Q: The target is the twin-arginine translocation pathway signal protein from Sphingomonadales.

Target sequence: MPSRRSILLGVAGAGLALAGGGATWRVMRQPGRAIAPWTIDPVAPADPRLNALRYAILAPNPHNRQPWLIHLIGTDSVALSCDLAKRLPETDPFDRQITIGFGTFIELARIAAAEQGYRIEITPFPEGEPQPRLDRRPVALLRFHQDATVRHDPLFAAIVRRHTNRNIYDPAAPTARQLAMVGQHDAQTSADPRLLAGLRTLTVRAMTTETLLHRTYMESVNVMRIGAAEMDATPDGLPVGGPLIEGMHAAGLLDRRQMADPASMPFRMGLKMVQDGCGSVPAIIWITTPGNSRAEQLDAGRRYVRATLRAAALGLAICPMSQALQEYPEMANDFAAIHAMFGLGNGQRLQMLARIGTAAPVLPAPRWPLDNHLV

Starting binder: DIKEFSTDFYLYGKNFRASWKDGVFQVESLDDNADDLSDEDRDFILKAGKVHFNFQLFFELEKRERERER

Computed backbone of the complex, before any changes:
Amino acid sequence: MPSRRSILLGVAGAGLALAGGGATWRVMRQPGRAIAPWTIDPVAPADPRLNALRYAILAPNPHNRQPWLIHLIGTDSVALSCDLAKRLPETDPFDRQITIGFGTFIELARIAAAEQGYRIEITPFPEGEPQPRLDRRPVALLRFHQDATVRHDPLFAAIVRRHTNRNIYDPAAPTARQLAMVGQHDAQTSADPRLLAGLRTLTVRAMTTETLLHRTYMESVNVMRIGAAEMDATPDGLPVGGPLIEGMHAAGLLDRRQMADPASMPFRMGLKMVQDGCGSVPAIIWITTPGNSRAEQLDAGRRYVRATLRAAALGLAICPMSQALQEYPEMANDFAAIHAMFGLGNGQRLQMLARIGTAAPVLPAPRWPLDNHLV
Amino acid sequence: DIKEFSTDFYLYGKNFRASWKDGVFQVESLDDNADDLSDEDRDFILKAGKVHFNFQLFFELEKRERERER
């Protein structure tokens, strides 16, 4: 390893200044309430729907908006609909990613219900598929049937261990066997160096486009949770935390206004961080569908979350690289380029793309308790 | 009494060490490509590193005081 280069920044102004105890405690703490839903109470709810749904709320979803509105109907049914305030109109203008998120939610519910001897009868979009955006109509109707023949899904044990990991990944790819185990019949995988090199360039460009475009970038900034206190108060959105970030925030070196300003250091370093993530691709998984119906988007979500559960079971990190898949006009060239890169035409759609590898572990993302989703 | 202390941090895609040693506080890059940093970058990294260092040092001093009182 070559010798380290030293940046002597010198003695910074006055001598050492110790932080106050209360400010220090706030900076060093981890979120408590925000991550509590990841610890499942061993005493299960009597209602089998609640027993399944406490796992379903752990589902991955765009910007972690947690758009689930859960209406309990009678003793055995659930109507699942979209909280329209949780949509991402600039980044996800046709609600494709949020619909994929509902597919992940429904699959986690199915896996959890089966563990308790219940089969879920899933009726997607019982009142029709809304276009161009989701509306107040149900995304799905879920009917729970007690069924002694339902098979337990071995992926159940992985639900509470599954996390999106945005760290820089080790350059060593997962083995071909590991990639096959993750993808199976749900997703394609590759560690082909030529494909990966093209994807790194394309996804860095797409992420840069989304970040430099004010309206899409501000959708992210508006839901950032800076530090454990914000995460505990509003346990959704994009967590931005840890002792460094919280210290900077407490000292006025980083706040939401600065993160929104392209001339600021927090913005420029944040841009670098997300670009480096997009460049850190030891392998990929991706999911395509023949078209782009709401049913196909739900199916892509089901397939994606199963792949992420298998990745978790193997100790592998996974992170979506969704920017080039977005449908807003400024992305049109990269959208076309990525579909061409995968040989997709005639209405075929790339629904999910994710990097997969090995990385330092992450804390769970914030989640609202189940009760907050019940209507 | 602490004669030296350091803590590492990762900021904007680079690894740094904030340290106090021989009466001098400094921040140094742990990566090989630190020469692309502007004066504004260096100033911000120094400020962020000093804030991070101060909180980490305070926790270390609190920890040692609790252990001494046992």

A: All structures and binding changes here come from a computational model's view of each variant, not from measurement.

Q: What happens with binder mutations lysine 47 to tryptophan, valine 51 to leucine and phenylalanine 58 to serine?

A: This candidate ranks far worse than the start. Along the binder's helix, Lys47 originally meets target Leu253, Val51 meets target Gly247 and Ala251, and Phe58 meets target Gly21 and Thr24. The variant cannot be placed reliably, so its new contacts are unknown.

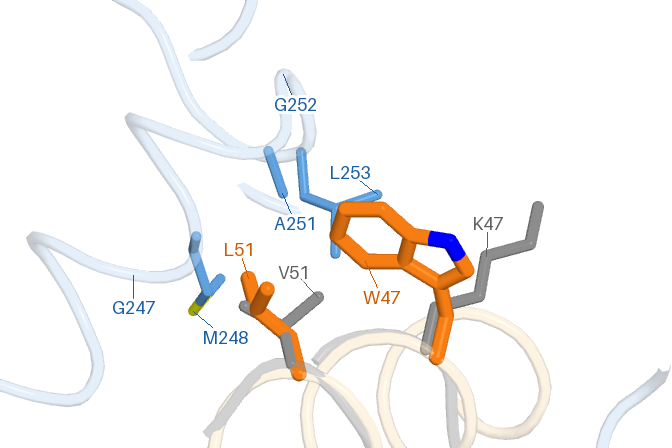
Valine 51 to leucine and lysine 47 to tryptophan, overlaid on the earlier pose, with old side chains gray, new ones orange and target residues, including Ala251 and Leu253, blue. Each close-up shows one of several predicted models, with close polar atoms joined by dashes; some don't hold up in repeat predictions, and the text doesn't count them.

Q: And valine 27 to tryptophan with asparagine 54 to tryptophan?

A: The pair underperforms the start in silico. Val27, on the binder's third strand, rests against target Leu9, while helical Asn54 hydrogen-bonds to the backbone of target Ala17. Tryptophan may be too bulky at either site, but no dependable pose shows this.

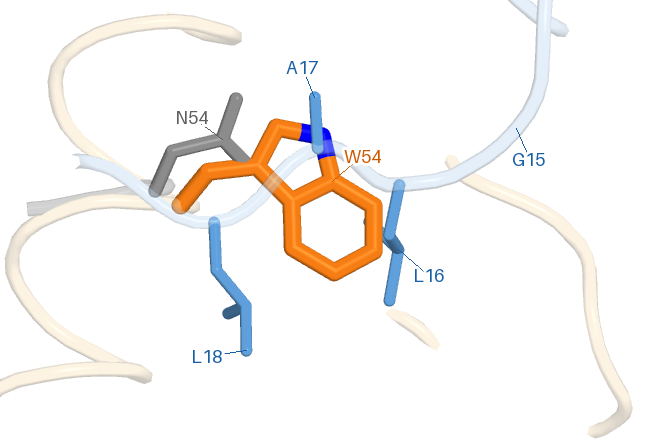
Asparagine 54 to tryptophan, overlaid on the earlier pose beside target Leu16 and Ala17.

Q: What about leucine 30 to phenylalanine, phenylalanine 44 to methionine and alanine 48 to arginine?

A: Computed binding goes down sharply. In the starting binder, loop residue Leu30 touches target Arg4, and Phe44 and Ala48 share target Met248. A charged arginine plausibly suits that greasy patch poorly, though the new arrangement is uncertain and any of the three could be responsible.

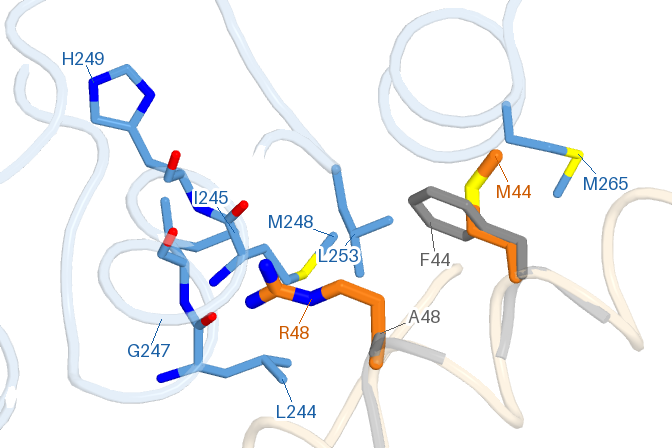
Phenylalanine 44 to methionine and alanine 48 to arginine, overlaid on the earlier pose near target Leu244, Met248 and Met265.

Q: How do tyrosine 10 to methionine, valine 27 to tyrosine and lysine 47 to phenylalanine fare?

A: They rank far worse, so the start remains the current lead. Tyr10, on the binder's first strand, only grazes target Ile168 and Leu244, while Val27 and Lys47 contact target Leu9 and Leu253, respectively. Without a trustworthy new pose, the drop goes unexplained.

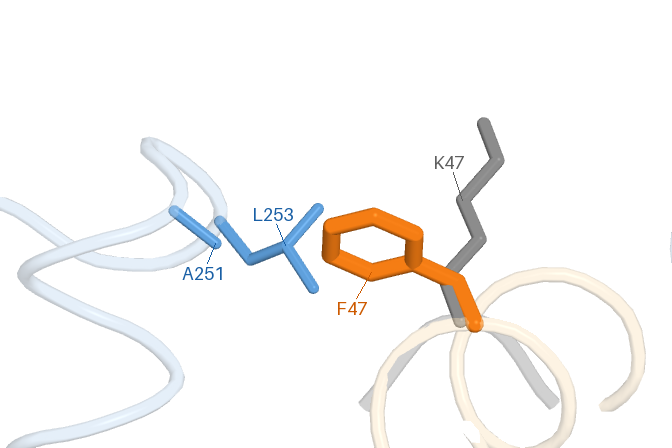
Lysine 47 to phenylalanine, overlaid on the earlier pose beside target Ala251 and Leu253.

Q: What do tyrosine 12 to leucine and glutamate 40 to glutamine do?

A: This candidate is predicted to bind far better and becomes the current lead. In a binder loop, Leu12 reaches target Met265 as well as Met269, which tyrosine already touched. Binder Gln40 stays against target Met265 but gives up glutamate's salt bridge to target Arg268. Elsewhere, binder Tyr10 gains a hydrogen bond to target Asp276, while some contacts with target Leu16 and Ala17 disappear. Leucine may fit the flexible methionines better, but neither mutation is tested alone.

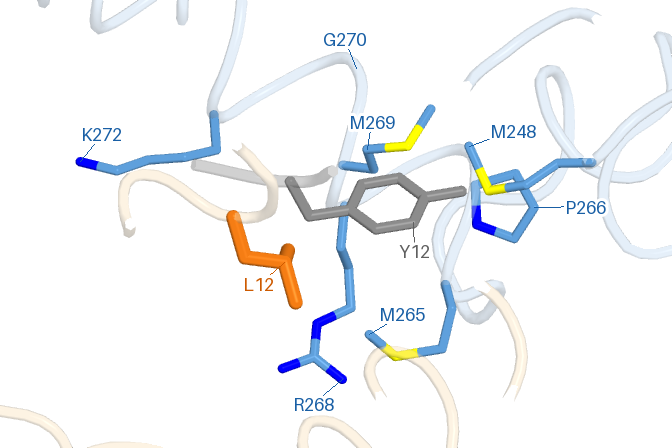
Tyrosine 12 to leucine beside target Met265 and Met269.

Q: And leucine 12 to alanine, histidine 52 to arginine and asparagine 54 to isoleucine?

A: The predicted effect is strongly negative. The binder shifts, and its Ala12 touches target Arg268 and Met269 but misses Met265. Arg52 only brushes target Leu244, whereas histidine lay against both Pro243 and Leu244. Ile54 makes fuller contact with target Leu16, apparently too little to compensate.

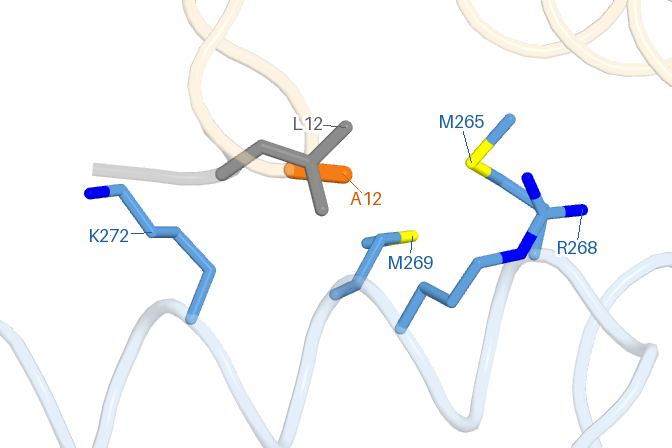
Leucine 12 to alanine near target Met265, Arg268 and Met269.

Q: What comes of phenylalanine 25 to alanine, aspartate 41 to glutamate and alanine 48 to valine?

A: Computed binding goes up, and all three join the current lead. On the binder's third strand, Phe25 had no consistent partner, whereas Ala25 forms a backbone hydrogen bond with target Ala12. Removing the ring may let the strands pair more closely. Binder Glu41 trades a salt bridge with target Arg268 for contact with Met265, and Val48 reaches target Leu244 in addition to Met248. The credit cannot be divided.

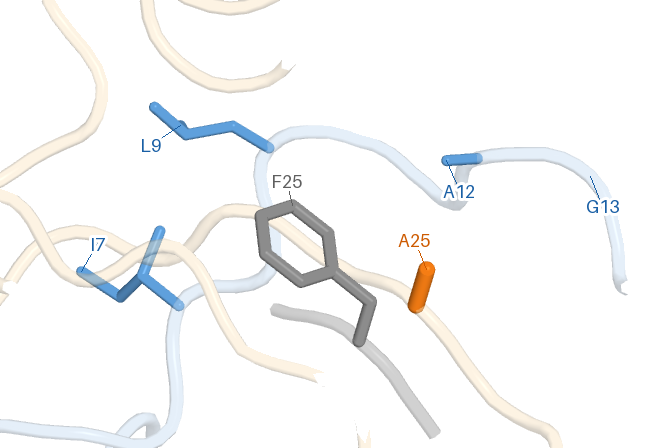
Phenylalanine 25 to alanine beside target Leu9 and Ala12.

Q: How about phenylalanine 58 to glycine?

A: It ranks worse than the current lead. The ring covered target Gly20, Gly21 and Thr24, while glycine hardly reaches Thr24. The binder also moves, losing backbone hydrogen bonds to target Leu9 and Ala12. The ring probably anchors the helix, which glycine may also loosen.

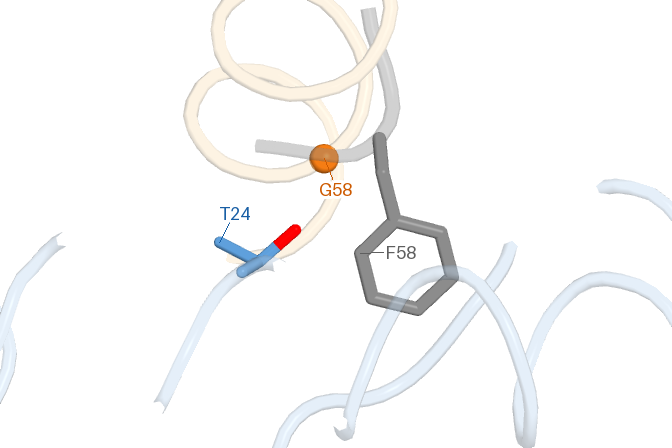
Phenylalanine 58 to glycine near target Thr24, with the old binder overlaid on the new pose.

Q: And leucine 12 to phenylalanine, leucine 30 to aspartate and phenylalanine 44 to glutamine?

A: This candidate underperforms badly in silico. In the current lead, Leu12 and Phe44 together cover target Met265, Pro266 and Met269, while Leu30 just skims target Arg4 and Arg5. Polar glutamine may be a poor partner for the methionine patch, but the model settles on no reliable complex.

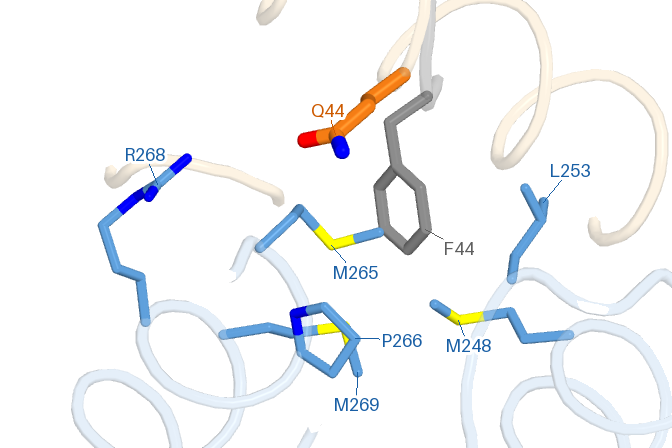
Phenylalanine 44 to glutamine near target Met248, Met265 and Pro266.

Q: What about tyrosine 10 to arginine, alanine 34 to aspartate and asparagine 54 to glutamine?

A: Computed binding is essentially unchanged, so the current lead stays. Binder Arg10 replaces a hydrogen bond to target Asp276 with a salt bridge. Gln54 bonds to the backbone of target Ala17, as Asn54 does in the current lead. Loop residue Asp34 picks up target Ile7, while binder Leu37 leaves target Leu9. These look like even trades.

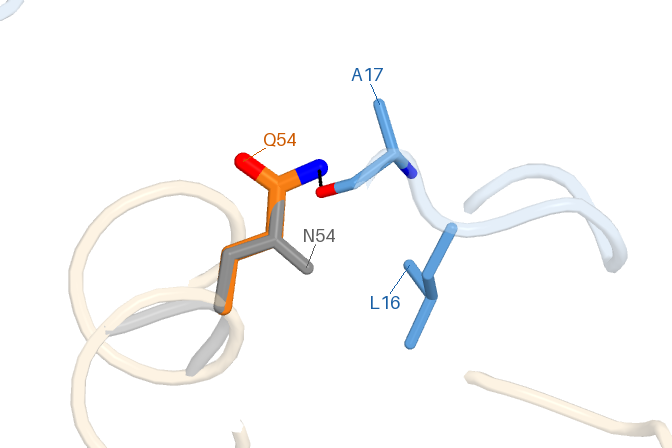
Asparagine 54 to glutamine beside target Leu16 and Ala17.

Q: How do glutamine 26 to leucine, leucine 30 to glutamine and leucine 46 to isoleucine compare?

A: They rank about level and are not kept. On the binder's third strand, Leu26 meets target Leu8 just as glutamine did. Gln30 adds a hydrogen bond to target Ser6, while helical Ile46 keeps target Leu9 but loses Gly10.

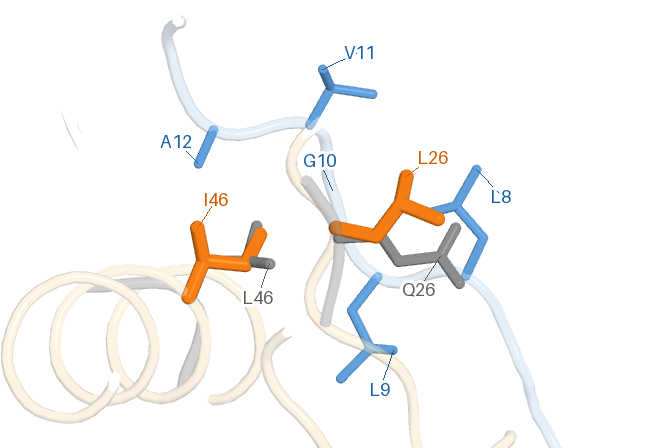
Glutamine 26 to leucine and leucine 46 to isoleucine along target Leu8, Leu9 and Gly10.

Q: What does phenylalanine 44 to tyrosine do?

A: The predicted effect is neutral, and phenylalanine stays. Tyrosine retains target Met265 and Pro266, adds Met248 and Leu253, and hydrogen-bonds to the Leu253 backbone. The contacts alone don't explain why this brings no gain.

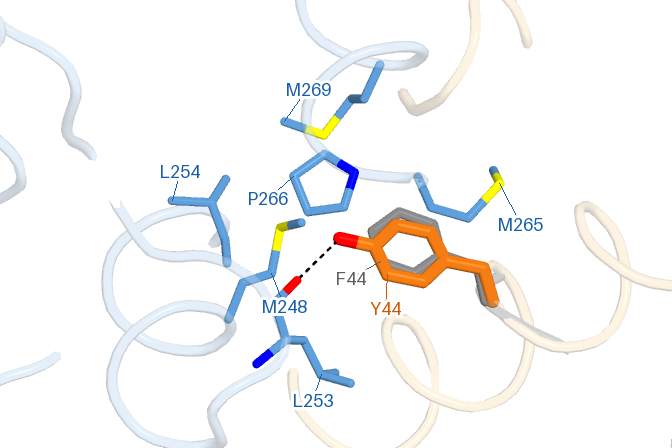
Phenylalanine 44 to tyrosine among target Met248, Leu253, Met265 and Pro266.

Q: And phenylalanine 55 to isoleucine?

A: It outperforms the current lead in silico and is kept. Phenylalanine touched target Ala19, Ala23, Thr24, Val27 and Gly247, while isoleucine sits against target Val27 and Pro243. Binder Phe44 gains target Met248 and Met269, and binder Phe58 gains target Met28, although a backbone bond to target Gly10 and some other packing disappear. The smaller side chain may let the helix seat better.

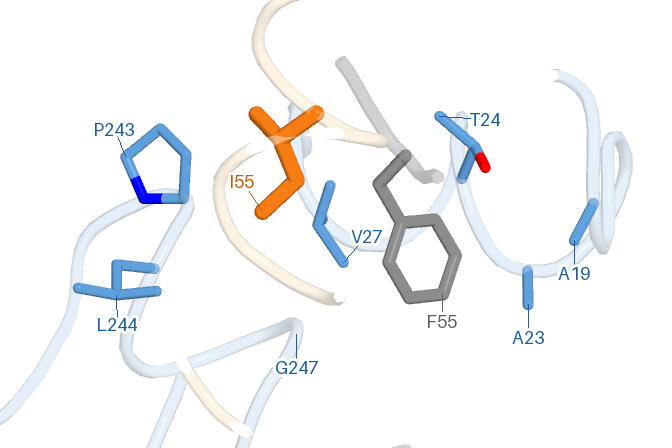
Phenylalanine 55 to isoleucine near target Thr24, Val27 and Pro243.

Q: Which design ranks best overall?

A: It combines tyrosine 12 to leucine, phenylalanine 25 to alanine, glutamate 40 to glutamine, aspartate 41 to glutamate, alanine 48 to valine and phenylalanine 55 to isoleucine. It is predicted to bind far better than the start, with a confidently modelled interface.

Its sequence: DIKEFSTDFYLLGKNFRASWKDGVAQVESLDDNADDLSDQERDFILKVGKVHFNIQLFFELEKRERERER

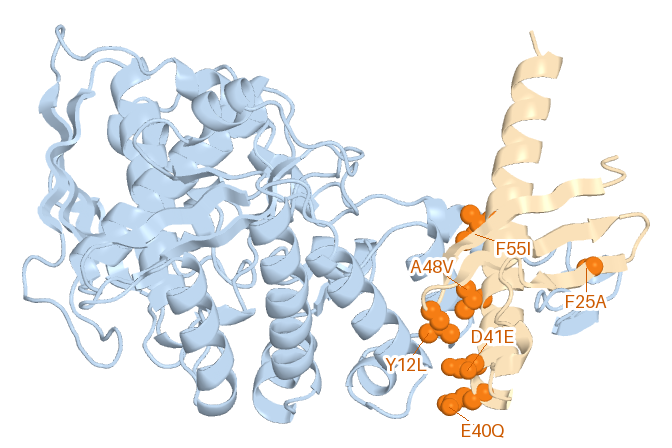
The whole final complex, with the target pale blue, the binder pale orange and side chains that differ from the start as orange spheres.

Q: What does this target want from a binder?

A: The predictions favor strand pairing alongside well-fitted hydrophobic packing. Binder Ala25 and Val27, both compact, pair their backbones with target Ala12 and Leu9. Leucine at binder position 12, phenylalanine or tyrosine at 44 and valine at 48 cover the patch formed by target Leu244, Met248, Met265 and Met269. Single mutations give the clearest evidence: isoleucine is preferred over phenylalanine at binder position 55, and phenylalanine over glycine at 58. Polar partners complete the interface, with binder Tyr10 or Arg10 facing target Asp276 and binder Glu41 facing target Arg268.

The predictions disfavor combinations that put large aromatics at binder positions 27 or 47, arginine at 48 or 52, alanine or phenylalanine at 12, or methionine or glutamine at 44. Each of these appears only alongside other mutations, so the individual warnings are tentative.